The target is a phage portal protein from Clostridium: MEFWFKDERTDGNELNKNQIFQLPVNPPTFEVQVGANNETFETEGLGEINIIGEKKLATITFSSFFPAQNYNFCVCTPRDDPYDYVWILDTFMHWRKPIRFIVTGTNINSLYSIENFTYKENAMSRDIEFTLSLKEYKKLS

The starting design is a 78-residue minibinder: MTKKEKRREKRREVYAIKKKLKDVAYNKVMAEYEAKKAAAGGSSESELELELELERELDKAEAAVMKIYKKLMEKADQ

Folding the sequences together gives this model.
């Protein structure tokens, strides 16, 4: 199982096509939340009823860390500076770009917006611990 | 300081320059977008067209900044 992030909005911009990375440390779990815009009404004859609405955009949330060293459990060679990952994700948020997020071995391969990104450095290991929340993104064009 | 540590430090300095370039370029695009949005009078159809234009302008600005950043990073890796 591999977790990939890719830049696909700027197809004609070769400099941005290389903003691709695989997570070197997989999150132990990830949560997918899917809902619907259902409405509940009180009625005289049936009591409370629920009207099924449109499906909401899915949200994916997970936590891991960007390693400051190449641990033997890394699934790929990490970048030399764990802040490189932070800067790539910050760049997506700065330019208001969706990111293609892929989880191999699942059906997850789609565009997502970064809804929340928090990180902190572990002072002992210098690893960067993070939490990322992604929401499905439909292209405007 | 090792050769790797020197290179990492130089790359971080180049990133700080990229951040300043990103901020200047982004703010210029957003100022133009906000002016057009204010002039457009707020219809939902004109808002979508402005968002599509903003997307294109942000992509162009990013390309320009990344061109400069790539040159700086190539020098830092020598």
């Amino acid at each position: 199982m591999e977790f990939w992030f890719k830049d696909e909005r700027t197809d004609g911009n070769e400099l941005n096509k290389n903003q691709i990375f695989q997570l070197p440390v997989n999150p132990p779990t990830f949560e997918v939340q899917v809902g619907a815009n259902n409405e509940t009404f009180e009625t005289e004859g049936l009591g409370e009823i629920n009207i099924i609405g449109e499906k909401k955009l899915a949200t994916i949330t997970f936590s891991s860390f960007f390693p400051a060293q190449n641990y033997n459990f890394c699934v790929c060679t990490p970048r030399d500076d764990p802040y490189d990952y932070v800067w790539i994700l910050d760049t997506f948020m700065h330019w208001r770009k969706p990111i293609r997020f892929i989880v191999t071995g699942t059906n997850i391969n789609s565009l997502y917006s970064i809804e929340n990104f928090t990180y902190k450095e572990n002072a002992m290991s210098r690893d960067i611990e993070f939490t990322l929340s992604l929401k499905e993104y439909k292209k405007l064009s | 300081m090792t050769k790797k540590e020197k290179r990492r430090e130089k790359r971080r300095e180049v990133y700080a320059i990229k951040k300043k370039l990103k901020d200047v370029a982004y703010n210029k695009v957003m100022a133009e977008y906000e002016a057009k949005k204010a002039a457009a009078g707020g219809s939902s159809e004109s808002e979508l067209e402005l968002e599509l234009e903003l997307e294109r302008e942000l992509d162009k600005a990013e390309a320009a900044v990344m061109k400069i950043y790539k040159k700086l990073m190539e020098k830092a890796d020598q």

The binder's first helix runs from target D80 and D81 past W87 to H94 and W95. Its second helix also meets target W95, along with R9, L15, R96 and K97. All structures, and every verdict on binding, are computed rather than measured.

## Round 1

Would a Y15R, A63T variant be preferred over the parent sequence, initially the starting design? No, the parent is predicted to bind far better. Binder Y15 rests against target W87, while A63 grazes target L15. The variant cannot be placed reliably, so neither change can be singled out.

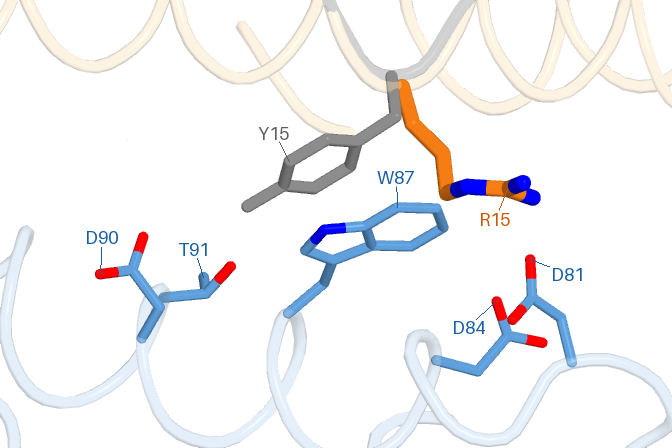
Y15R overlaid on the parent pose near target W87, with the old side chain gray, the new one orange and target residues blue. Dashes in these pictures mark polar contacts in a single prediction; only those that persist from model to model count as bonds in the text.

## Round 2

Is predicted binding worse or better with R12I and L58Q? Far worse. Binder R12 pairs with target D81, and L58 lies against target W95 and R96. Losing a charge and making a hydrophobic contact polar could both hurt.

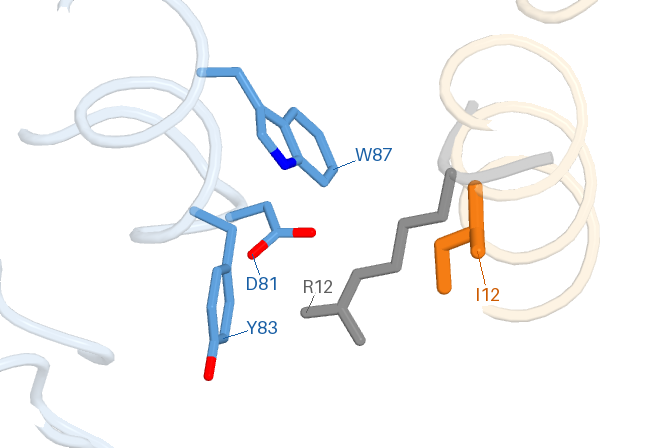
R12I overlaid near target D81, Y83 and W87.

## Round 3

Do K4E and A61Q make a better binder? No, a far worse one, as modelled. K4E replaces a salt bridge to target D80 with possible repulsion, and glutamine may not fit where the small A61 meets target W95.

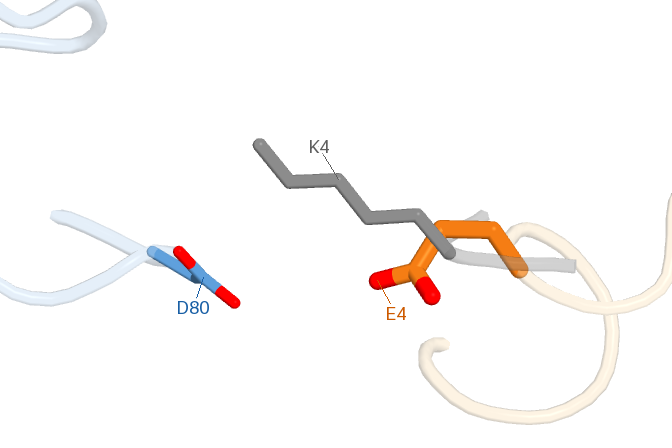
K4E overlaid beside target D80.

## Round 4

Would a Y26I, L52M, V65I variant be preferred? No, predicted binding falls sharply. Binder Y26 spans target H94, W95 and R96, L52 meets target L140 and S141, and V65 touches target W95. All three replacements are hydrophobic, suggesting that shape matters too.

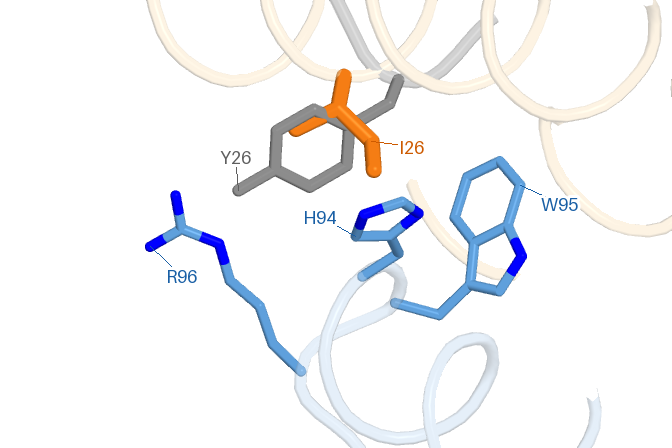
Y26I beside target H94, W95 and R96.

## Round 5

Is binding worse or better with E51I and E62A? Far worse, by prediction. These binder glutamates form salt bridges with target R96 and K97 respectively, which uncharged replacements cannot make.

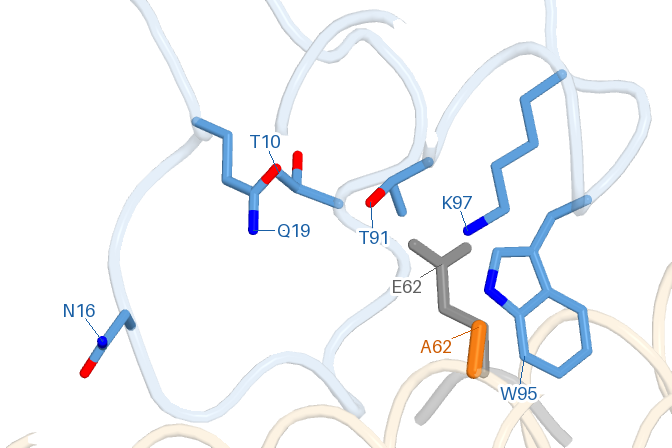
E62A near target Q19, W95 and K97.

## Round 6

Do L58F, E62D and A63E improve the binder? No, it is expected to bind much less well. Phenylalanine may crowd target W95, and the shorter aspartate may miss target K97. A63E adds charge beside the hydrophobic target L15.

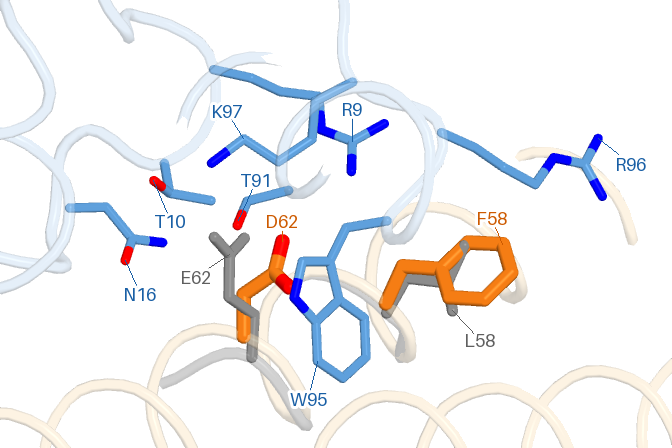
E62D and L58F overlaid near target W95, R96 and K97.

## Round 7

Would an R8L, Y15K, L52F variant beat the parent sequence? No, the prediction strongly favors the parent. Leucine's side chain cannot reproduce binder R8's hydrogen bond to the target D80 backbone. Contacts from Y15 to target W87 and from L52 to target L140 may also shift, but no dependable pose shows how.

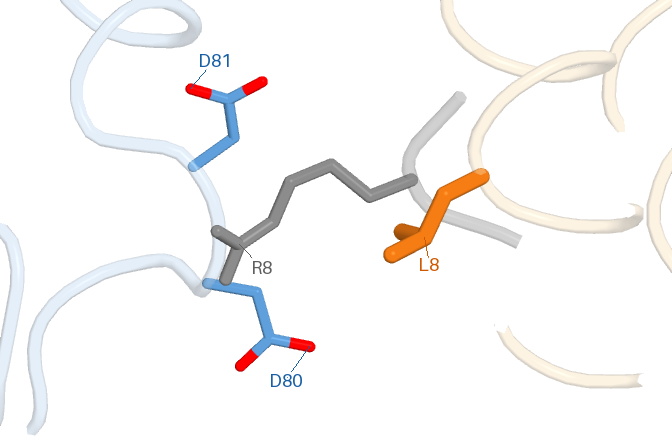
R8L overlaid near target D80 and D81.

## Round 8

Is computed binding worse or better with R11Y, D23V and L58G? Far worse. Binder R11 and D23 only brush target D84 and H94. Glycine removes the side chain covering target W95 and tends to loosen helices, making L58G a plausible but unproven cause.

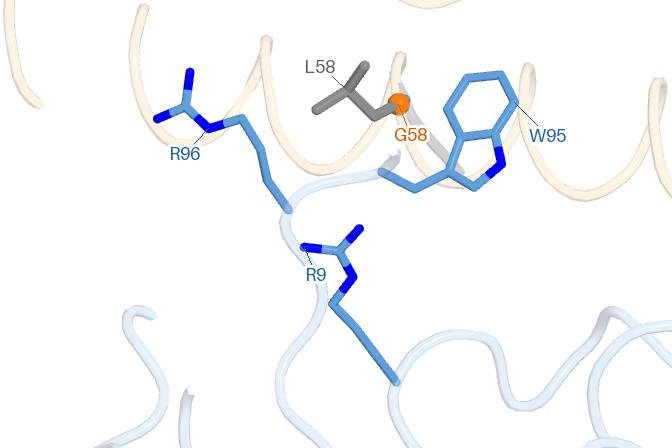
L58G overlaid near target R9, W95 and R96.

## Round 9

Do R12E and A63P make a better binder? No, predicted binding is far weaker. R12E puts an acid where arginine pairs with target D81, while proline may distort the binder's second helix.

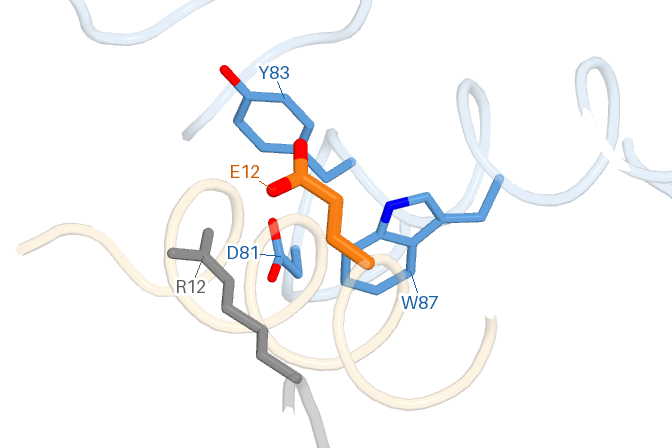
R12E overlaid near target D81, Y83 and W87.

## Round 10

Would an M30I, K70S variant be preferred? No, the parent sequence, still the starting design, is predicted to bind far better. Binder M30 skims target R96, and K70 leans on target L15. Serine offers less reach, but these modest contacts hardly explain so large a loss.

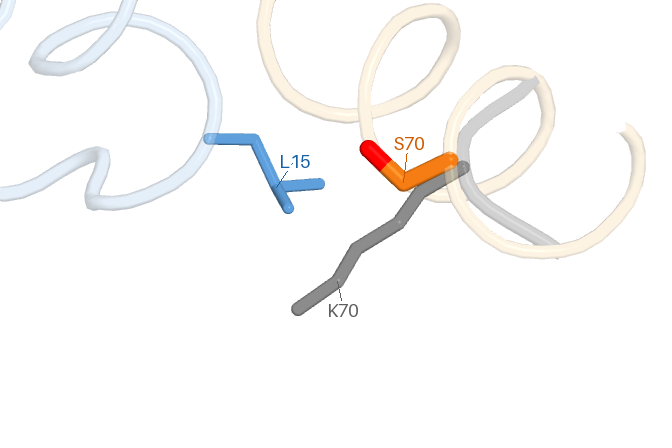
K70S overlaid beside target L15.

## Round 11

Is predicted binding worse or better with K22R and K70M? Better, and both enter the parent sequence. Binder R22 keeps lysine's salt bridge to target D90, backbone hydrogen bond with H94, and packing against H94 and W95. Binder M70, long but uncharged, meets target N18 instead of L15. Either change could supply the gain.

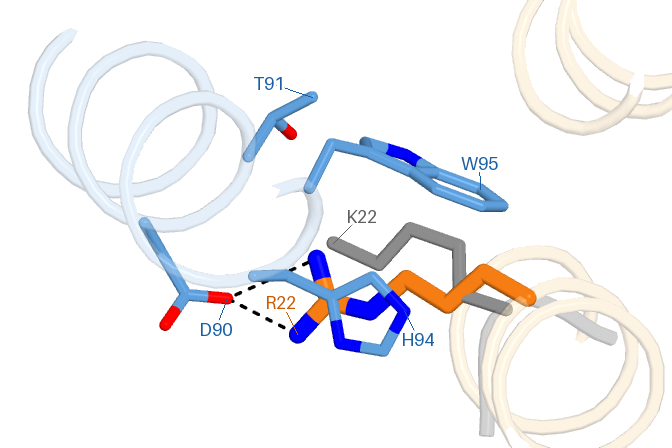
K22R beside target D90, H94 and W95.

## Round 12

Do A61I and Y69H improve the binder? No, modelled binding drops steeply. Isoleucine, like glutamine earlier, may be too bulky where A61 meets target W95. Binder Y69 has only slight contact with target N18 and W87, leaving histidine's part unclear.

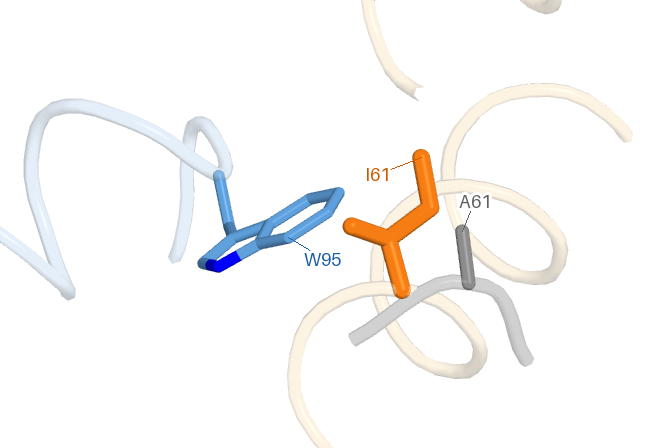
A61I overlaid beside target W95.

## Round 13

Would an R7W, D23E variant be preferred? Yes, it is predicted to bind better and becomes the parent sequence. R7W trades a salt bridge with target D80 for a broad ring against D80 and D81, while position 23 still only grazes target H94. Binder R11 gains a salt bridge to target D81 and contact with W87, as binder K4 and R8 lose some packing. This rearrangement may explain the benefit.

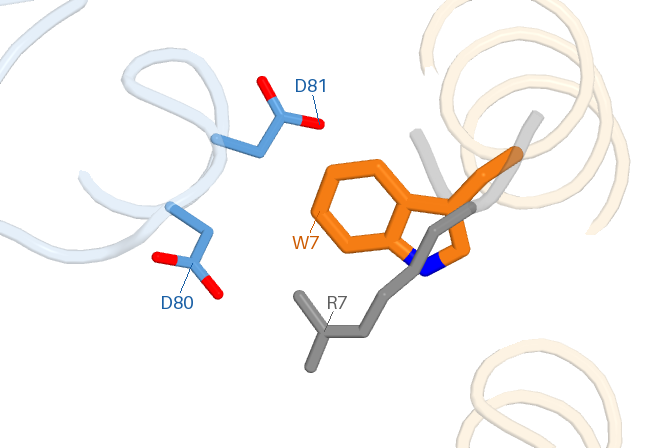
R7W beside target D80 and D81.

## Round 14

Is binding worse or better with E23D and E55Q? Far worse, as computed. Binder Q55 loses glutamate's hydrogen bond to target Y137 and merely brushes I20. The restored binder D23 makes no steady contact, but E23 makes little either, so E55Q seems the likelier cause.

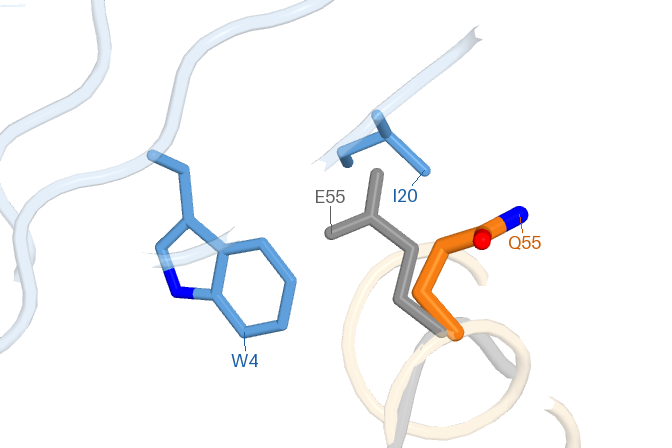
E55Q near target W4 and I20, with the parent overlaid on the new pose.

## Round 15

Do Y15R, K18L and Y26F make a better binder? Yes, by prediction, and all three are kept. Binder R15 gives up a hydrogen bond to target D90 but forms salt bridges with D81 and D84 while lying against Y83 and W87. K18L exchanges a hydrogen bond to target T91 for hydrophobic contact with W87. Binder F26 keeps the ring's packing but loses a hydrogen bond to target R96.

Target W87 also gains binder R22 and Y69 as neighbors, while losing R11 and R12. Y15R appears in round 1's losing pair too, so either its value depends on its surroundings or A63T causes that loss.

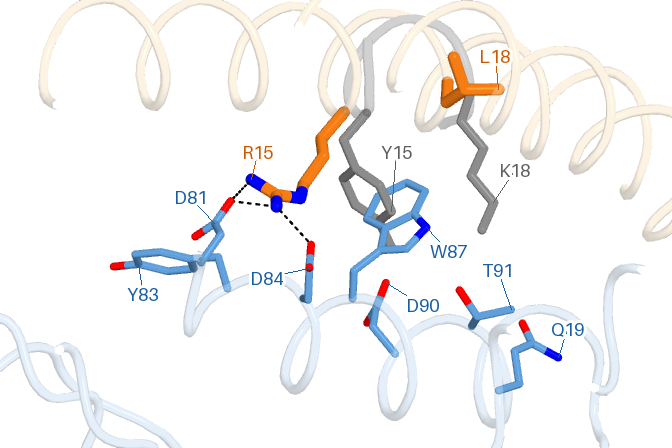
Y15R and K18L near target D81, Y83, D84 and W87.

## Round 16

Would a W7R, K19W, L58E variant be preferred? No, the parent sequence is expected to bind far better and stays. Binder R7 pairs with target D80, W19 meets target W87 and D90, and E58 pairs with target R96. These gains apparently cannot offset the lost packing of binder W7 and L58 and the broken salt bridge from R11 to target D81.

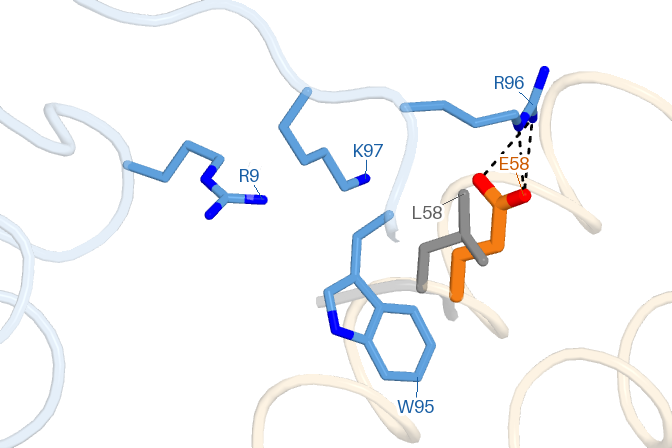
L58E near target W95, R96 and K97.

## What the target wants

The best design carries R7W, Y15R, K18L, K22R, D23E, Y26F and K70M, and is predicted to bind far better than the start: MTKKEKWREKRREVRAILKKLREVAFNKVMAEYEAKKAAAGGSSESELELELELERELDKAEAAVMKIYMKLMEKADQ

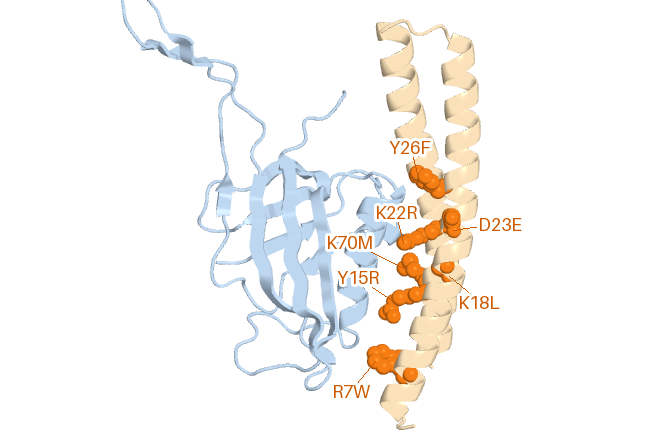
The final complex, with the target pale blue, the binder pale orange and changed side chains as orange spheres.

On the binder's first helix, the predictions favor arginines at 11, 15 and 22 facing target D81, D84 and D90. They also favor tryptophan at 7 against target D80 and D81, leucine at 18 against target W87, and an aromatic ring at 26 across target H94, W95 and R96.

On the second helix, they favor the compact hydrophobic set L58, A61 and V65 around target W95, acids at 59 and 62 for target R9 and K97, and keeping E55.

They disfavor variants that enlarge binder A61, replace L58, remove the positive charge at 12, shorten E62 or put proline in a helix. Because every round combines changes, each single-position preference remains an inference.